Client: The site on this target features an aspartate set in a loop between an arginine and a proline. What does a binder need there? The target is a bacterial death-on-curing family toxin from a type II toxin-antitoxin system, and the binder is a nanobody.

Target sequence: MKEPRWVPDQAVIAIHDELIAEHEGDSGLRDPGLLAASLARPKNVFTYTDNATLCDLAAAYAFGLAKNHAFVDGNKRIALAVIDVFLPSTARRLTPNSWNRC

Starting nanobody: EVQLVESGGGLVQPGGSLRLSCAASGYTVSDLYNGWYRQAPGKGREFVAAIDTGGNTYYADSVKGRFTISRDNSKNTVYLQMNSLRAEDTAVYYCAAYDLVRLSGEYWGQGTQVTVSS

Modelled complex:
């Protein structure tokens, strides 16, 4: 597949800050290396997995962000928000129905 | 079973150096994400340094240029070389390991005390 548009690291942090502001909790980044690893996971799947789909890449985002706990709070929320941003962003470069149900 | 044992802590003067070791068993250190964290009295646990499976390193801003994380696969050990130590580096230092492939299991050592005092 063509390389998708990845969600920038700073966008992930900004979205997380917004989510914490809406839901109360600590906005701190617990471990920057775990965040980097979480955001690298879909890029590694794209590079090293034959026939990776957009759903596989979105799942990689969600699993890394939800499970690695790079943030103090809101790890599951940021995981869902990032895949929502990733899929529509990538779909704007493909037509039609280019992003599938995951 | 995964076990992590820290050593190398102690009392040191400001400007001094220490090398912390994290001896791992039950896994190969190059297969997991390995990190160092610290907790000062009355504070929460904070990130210090980490090394991922690819060998990339990460540091907290407060320790950049002074601390170096490394690993020795032949000894199955992760190291934290701490130079130019300051009073604010006084804390219990913990090593941890994370399985980022299966996204399961985080493992912690017992901690080793580092005290920087004149």
């Amino acid at each position: 597949m063509k390389e998708p548009r990845w969600v920038p690291d700073q966008a992930v942090i900004a979205i997380h800050d917004e989510l914490i502001a809406e839901h109360e909790g600590d906005s701190g980044l617990r471990d920057p290396g775990l965040l980097a690893a979480s955001l690298a996971r879909p890029k590694n799947v794209f590079t090293y997995t034959d026939n990776a789909t957009l759903c596989d890449l979105a799942a990689a985002y969600a699993f890394g962000l939800a499970k690695n706990h790079a943030f103090v709070d809101g790890n599951k929320r940021i995981a869902l928000a990032v895949i929502d941003v990733f899929l529509p962003s990538t779909a704007r470069r493909l037509t039609p129905n280019s992003w599938n149900r995951c | 079973e995964v076990q992590l044992v820290e050593s190398g802590g102690g009392l040191v003067q400001p400007g001094g150096s220490l090398r912390l070791s994290c001896a791992a068993s039950g896994y190969t250190v190059s297969d997991l994400y390995n990190g160092w964290y610290r907790q000062a009295p009355g504070k929460g646990r904070e990130f210090v340094a980490a090394i991922d499976t690819g060998g990339n390193t990460y540091y907290a801003d407060s320790v950049k240029g002074r601390f170096t994380i490394s690993r020795d696969n032949s000894k199955n050990t992760v190291y934290l070389q701490m130079n130019s130590l300051r009073a604010e580096d006084t804390a219990v230092y913990y090593c941890a390991a994370y399985d980022l492939v299966r996204l399961s299991g985080e493992y912690w050592g017992q901690g080793t005390q580092v005290t920087v005092s004149s």

Consultant: Nothing here is measured: the structures and all effects on binding come from a model. The starting nanobody has no reliable predicted position on the toxin. Each design makes one swap in the template, meaning the best nanobody so far. Numbering runs sequentially along each chain, without an antibody scheme.

Client: What does Leu103Ala in CDR3 do?

Consultant: Predicted binding is essentially unchanged. The swap trims a hydrophobic side chain to a methyl group, but neither version docks convincingly, so there are no contacts to compare. The template keeps Leu103.

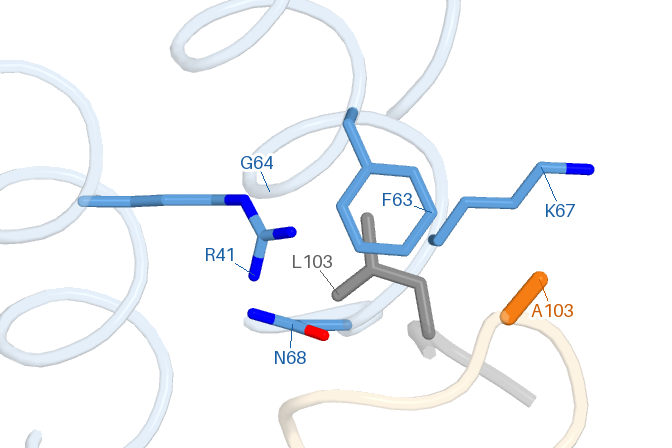
Leu103Ala near target Arg41, Phe63, Lys67 and Asn68, with the old side chain gray, the new one orange and target residues blue. Dashes in these pictures mark polar contacts in a single prediction; the text goes by what most predictions agree on, which may be fewer bonds.

Client: And Gly54Asp in CDR2?

Consultant: That is a predicted loss, so Gly54 stays. Aspartate adds charge and restricts a flexible backbone, but with neither version placed reliably, the cause is unclear.

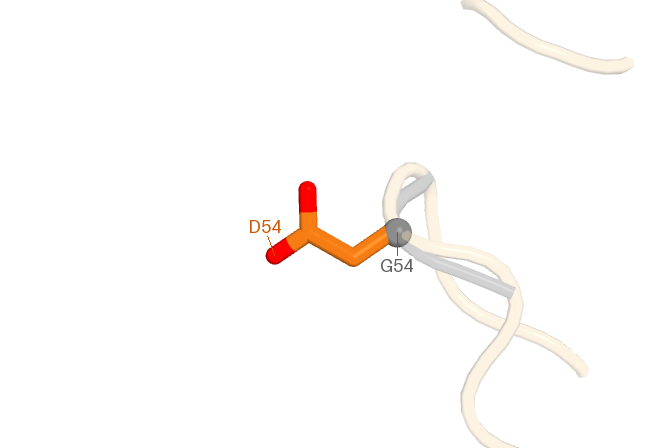
Gly54Asp, with the old binder overlaid on the new pose and no target residue close enough to draw.

Client: How about Tyr98Phe in CDR3?

Consultant: It is predicted to boost binding, and it becomes the template. The nanobody now takes a defined position, with Phe98 against the target's Leu34. Removing the hydroxyl leaves a wholly nonpolar ring, which plausibly suits that hydrophobic neighbor.

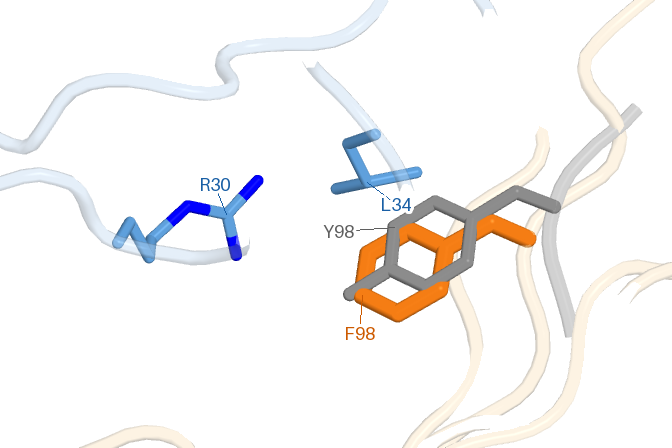
Tyr98Phe with target Arg30 and Leu34.

Client: What happens with Leu100Thr, in the same loop?

Consultant: The design is predicted to bind worse. The binder's Leu100 rests against target Leu34 and Asn68, while its backbone hydrogen-bonds to target Arg41. With threonine, the docking becomes uncertain. Threonine could offer the same backbone bond, so the likelier problem is its shorter, more polar side chain. Leu100 remains.

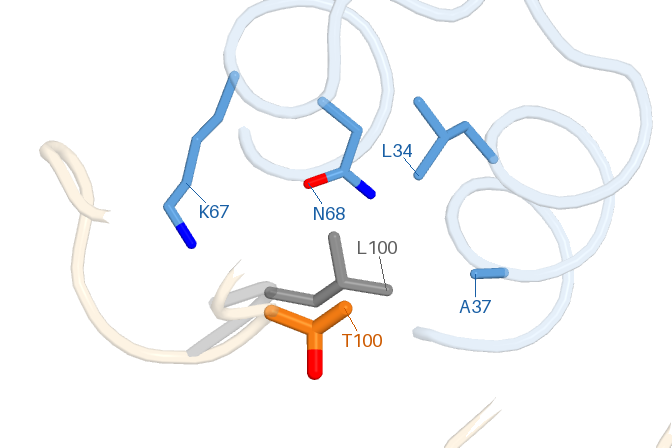
Leu100Thr overlaid on the template's pose, with target Leu34, Ala37, Lys67 and Asn68.

Client: What about Phe98Leu?

Consultant: A large predicted loss. Phenylalanine's contact with target Leu34 gives way to no dependable binding position at all. Leucine is hydrophobic too, so the broad, flat shape of the ring probably matters. The template keeps Phe98.

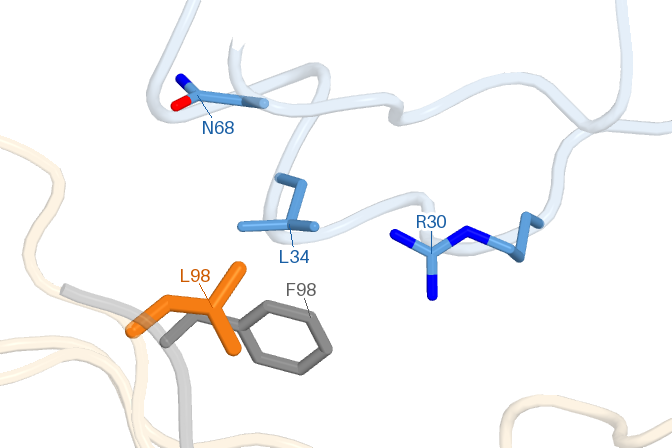
Phe98Leu with target Arg30, Leu34 and Asn68.

Client: How does Tyr58Trp in CDR2 fare?

Consultant: It brings a predicted gain and is carried forward. Tyrosine lies against the target's Gly33, whereas tryptophan covers both Pro32 and Gly33. Proline's ring and the exposed backbone at glycine are good surfaces for a wide aromatic face, which may explain the gain. Elsewhere, the binder's Glu106 picks up a salt bridge with target Arg30, and that may contribute too.

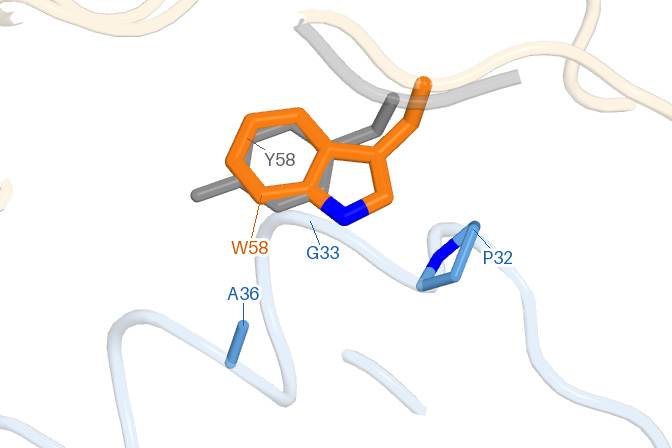
Tyr58Trp with target Pro32, Gly33 and Ala36.

Client: With Trp58 in place, what does Phe98Tyr do?

Consultant: It is predicted to diminish binding, so Phe98 stays. Tyrosine keeps the contact with target Leu34 and even adds a hydrogen bond to target Arg30. Perhaps that bond fails to repay the cost of taking the hydroxyl out of water. An extra contact does not guarantee a better design.

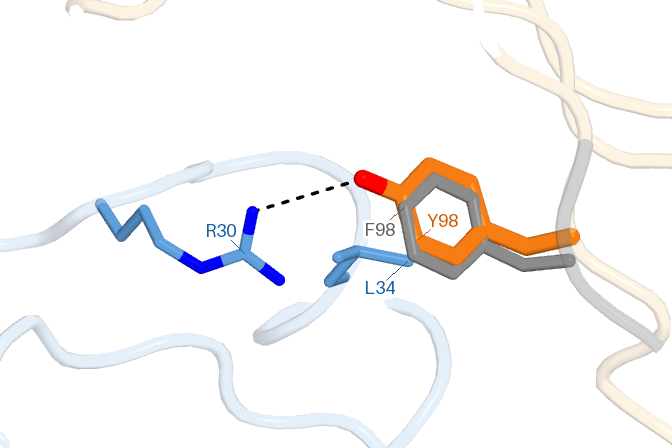
Phe98Tyr with target Arg30 and Leu34.

Client: What about Tyr33Trp in CDR1?

Consultant: This design is predicted to bind far worse. The binder's Tyr33 hydrogen-bonds to target Asp31 and to the backbone of target Gly33 and Leu34, and it nestles against all three. With tryptophan, the model finds no convincing arrangement. The double ring may be too bulky, or may hold its hydrogen-bond donor in the wrong place. Tyr33 is retained.

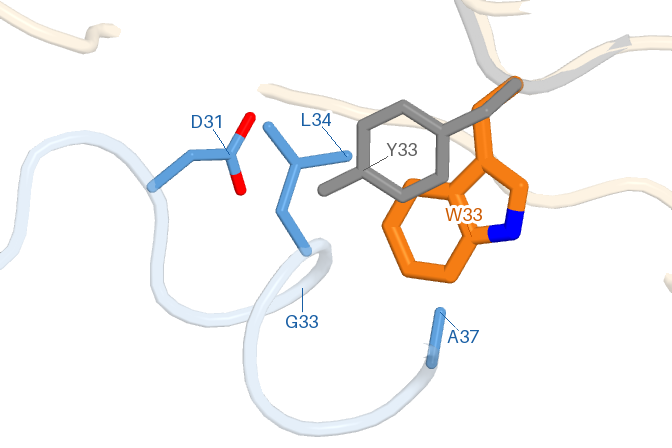
Tyr33Trp overlaid on the template's pose, with target Asp31, Gly33, Leu34 and Ala37.

Client: And Ala50Gly in CDR2?

Consultant: A predicted loss, leaving Ala50 in the template. Alanine only grazes target Asp31, and glycine makes no consistent contact. The binder's Leu100 gains a contact with target Ala37, but its Tyr33 loses the hydrogen bond to the target's Gly33 backbone, and its Glu106 loses the salt bridge to Arg30. The methyl group may help hold the surrounding interface in position.

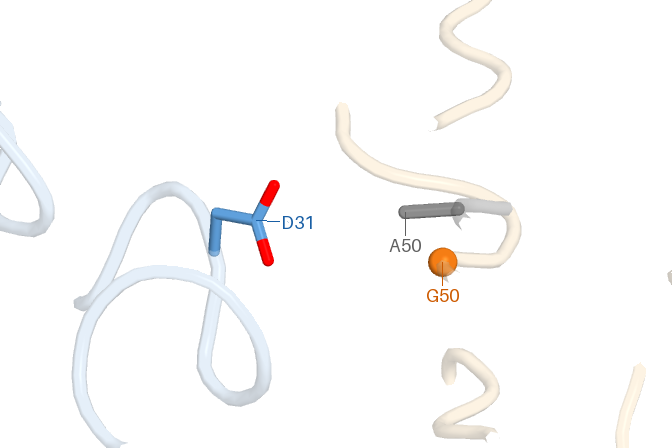
Ala50Gly with target Asp31.

Client: What comes of Glu106Tyr in CDR3?

Consultant: It is predicted to diminish binding sharply. Glutamate pairs its negative charge with the target's positive Arg30. A neutral tyrosine cannot form that salt bridge, and the nanobody no longer docks reliably. The template keeps Glu106.

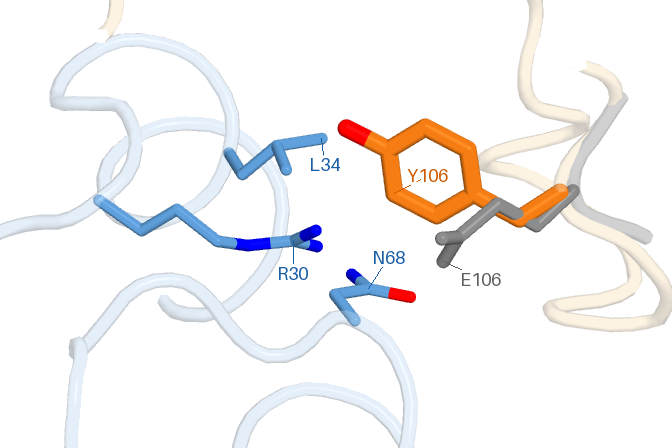
Glu106Tyr overlaid on the template's pose, with target Arg30, Leu34 and Asn68.

Client: How does Phe98Trp compare?

Consultant: The predicted loss is large, and Phe98 stays. Where phenylalanine sits against target Leu34, tryptophan leaves the complex without a clear arrangement. Being aromatic is apparently not enough, and the larger ring may not fit.

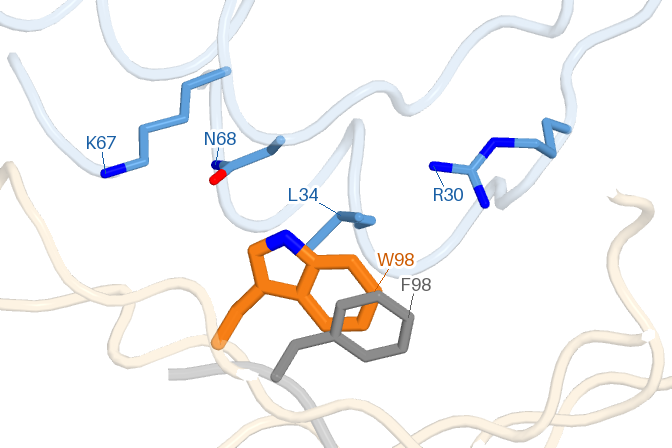
Phe98Trp with target Arg30, Leu34, Lys67 and Asn68.

Client: And Tyr33Phe?

Consultant: It is predicted to bind much worse, so the template is unchanged. Phenylalanine keeps the ring but lacks the hydroxyl for hydrogen bonding to target Asp31 and the nearby backbone, and the docking becomes unreliable. This suggests that the position needs a polar group facing the target.

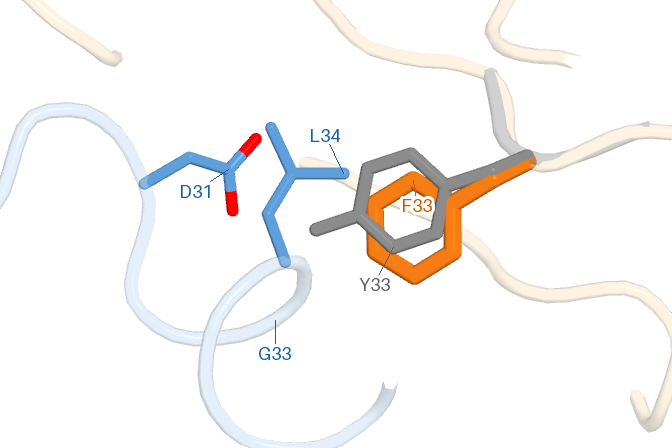
Tyr33Phe overlaid on the template's pose, with target Asp31, Gly33 and Leu34.

Client: What does Glu106Met do?

Consultant: It gives a large predicted loss and is set aside. Methionine is flexible and close to glutamate in size, but it cannot make the salt bridge to target Arg30, and no settled position emerges. Together with the tyrosine result, this points to the charge as the important feature.

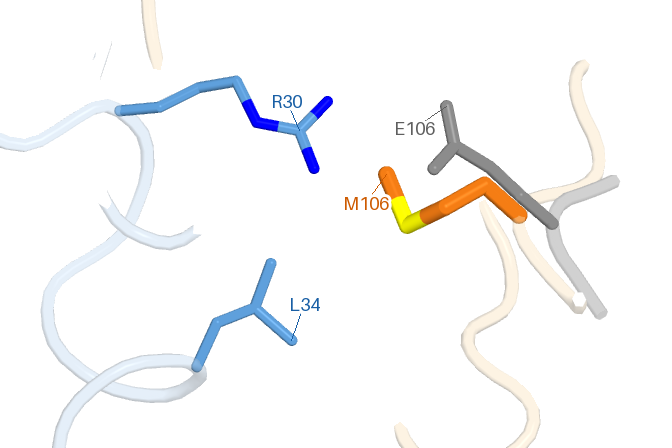
Glu106Met overlaid on the template's pose, with target Arg30 and Leu34.

Client: What about Phe98Leu again, now that the template carries Trp58?

Consultant: Here too it is predicted to bind far worse. The ring's contact with target Leu34 goes, along with any trustworthy docking. Trp58 apparently cannot compensate, and Phe98 remains.

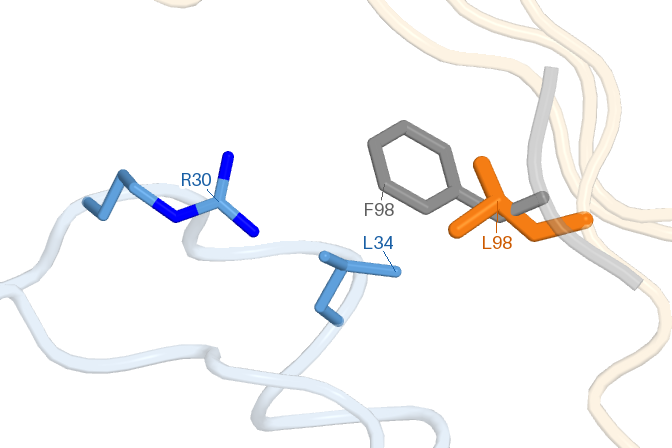
Phe98Leu with target Arg30 and Leu34.

Client: How about Ala50Leu?

Consultant: That swap is predicted to diminish binding greatly. Alanine just brushes target Asp31, while with leucine the nanobody has no stable placement. A bulky nonpolar group may crowd the charged aspartate. Since glycine also fares worse, a methyl group seems about the size this spot accepts, and Ala50 stays.

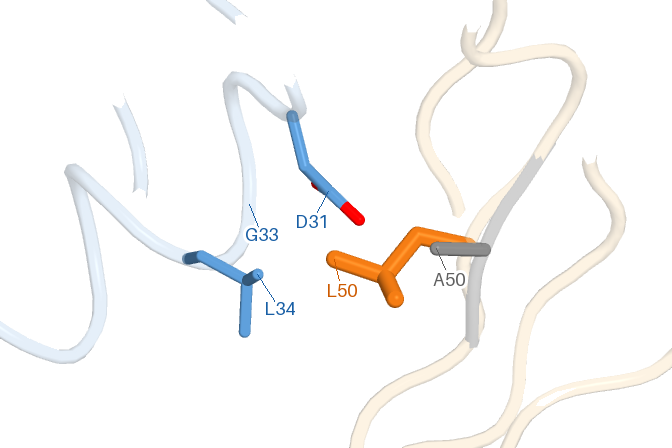
Ala50Leu overlaid on the template's pose, with target Asp31, Gly33 and Leu34.

Client: And Tyr33Asn?

Consultant: A large predicted loss, so the template holds. Asparagine can donate hydrogen bonds, yet no credible interface replaces the one tyrosine makes with target Asp31, Gly33 and Leu34. It may be too short, and it has no ring to lay against them.

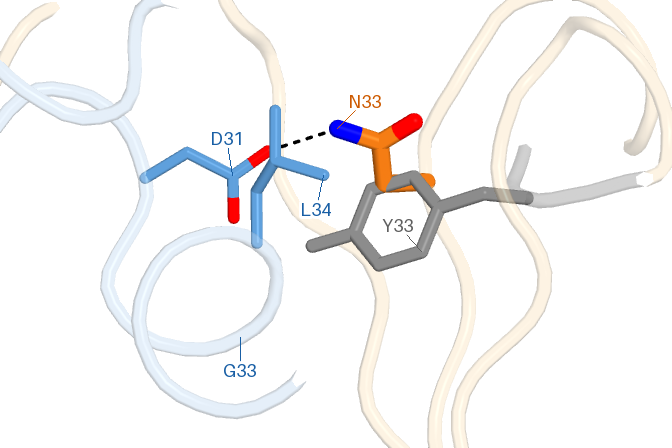
Tyr33Asn with target Asp31, Gly33 and Leu34.

Client: What happens with Tyr33Gly?

Consultant: The design is predicted to bind far worse and is not kept. Glycine removes the whole side chain, with its packing and hydrogen bonding around target Asp31, and the nanobody's position becomes uncertain. Added flexibility in CDR1 may also play a part.

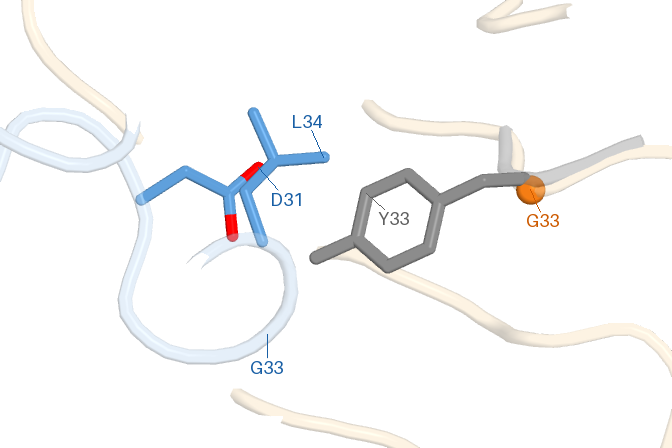
Tyr33Gly overlaid on the template's pose, with target Asp31, Gly33 and Leu34.

Client: And Tyr33His?

Consultant: It is predicted to boost binding, and it becomes the template. Histidine keeps the hydrogen bond to target Asp31 and still lies against target Asp31, Gly33 and Leu34. Tyrosine's hydrogen bonds to the target backbone are gone, so they appear dispensable. A compact ring with a donor would explain why histidine serves where the other replacements fail, though the contacts do not explain why it surpasses tyrosine.

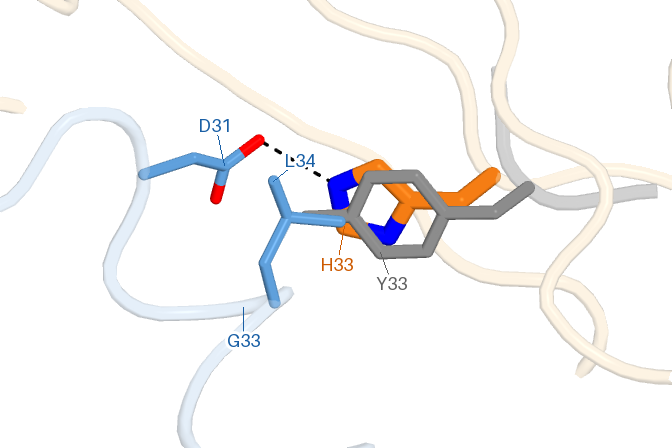
Tyr33His with target Asp31, Gly33 and Leu34.

Client: Which design is best overall?

Consultant: The one combining Tyr98Phe, Tyr58Trp and Tyr33His. It is predicted to bind far better than the starting nanobody, although confidence in its modelled interface is only moderate.

Final nanobody: EVQLVESGGGLVQPGGSLRLSCAASGYTVSDLHNGWYRQAPGKGREFVAAIDTGGNTWYADSVKGRFTISRDNSKNTVYLQMNSLRAEDTAVYYCAAFDLVRLSGEYWGQGTQVTVSS

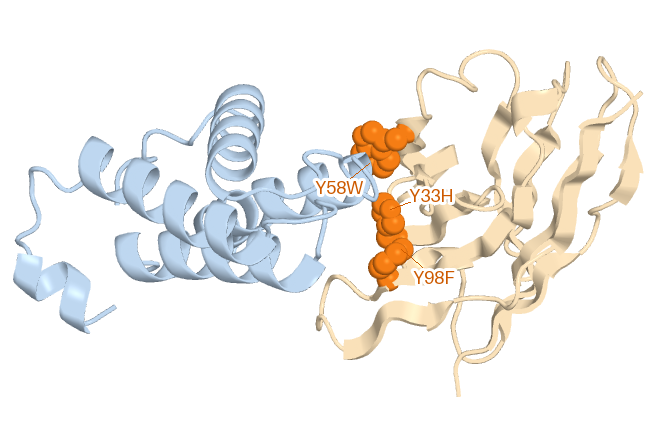
The final complex, with the target pale blue, the binder pale orange and the side chains that differ from the start as orange spheres.

Client: So what does this target want from a binder?

Consultant: The predictions favor close coverage of the target stretch from Arg30 to Leu34. Target Asp31 suits a compact, hydrogen-bonding ring at binder position 33, with histidine ahead of tyrosine. The binder's framework helps there: Tyr37 hydrogen-bonds to Asp31, and Phe47 lies against Asp31 and Pro32, though neither is tested by a swap.

Target Pro32, Gly33 and Ala36 suit a broad tryptophan at binder position 58. Target Leu34 favors phenylalanine at 98 and leucine at 100, which also reaches target Asn68 and bonds to Arg41 through its backbone. Target Arg30 favors a negative charge at 106. The binder's Leu103 touches target Phe63, but its value is uncertain, since its only swap comes before any reliable docking.

The predictions argue against neutral side chains at 106, threonine at 100, aspartate at 54, and going smaller or much larger than alanine at 50. At 98 they disfavor adding a hydroxyl, enlarging the ring or losing it, and at 33 they disfavor side chains that are bulky, ringless or unable to hydrogen-bond.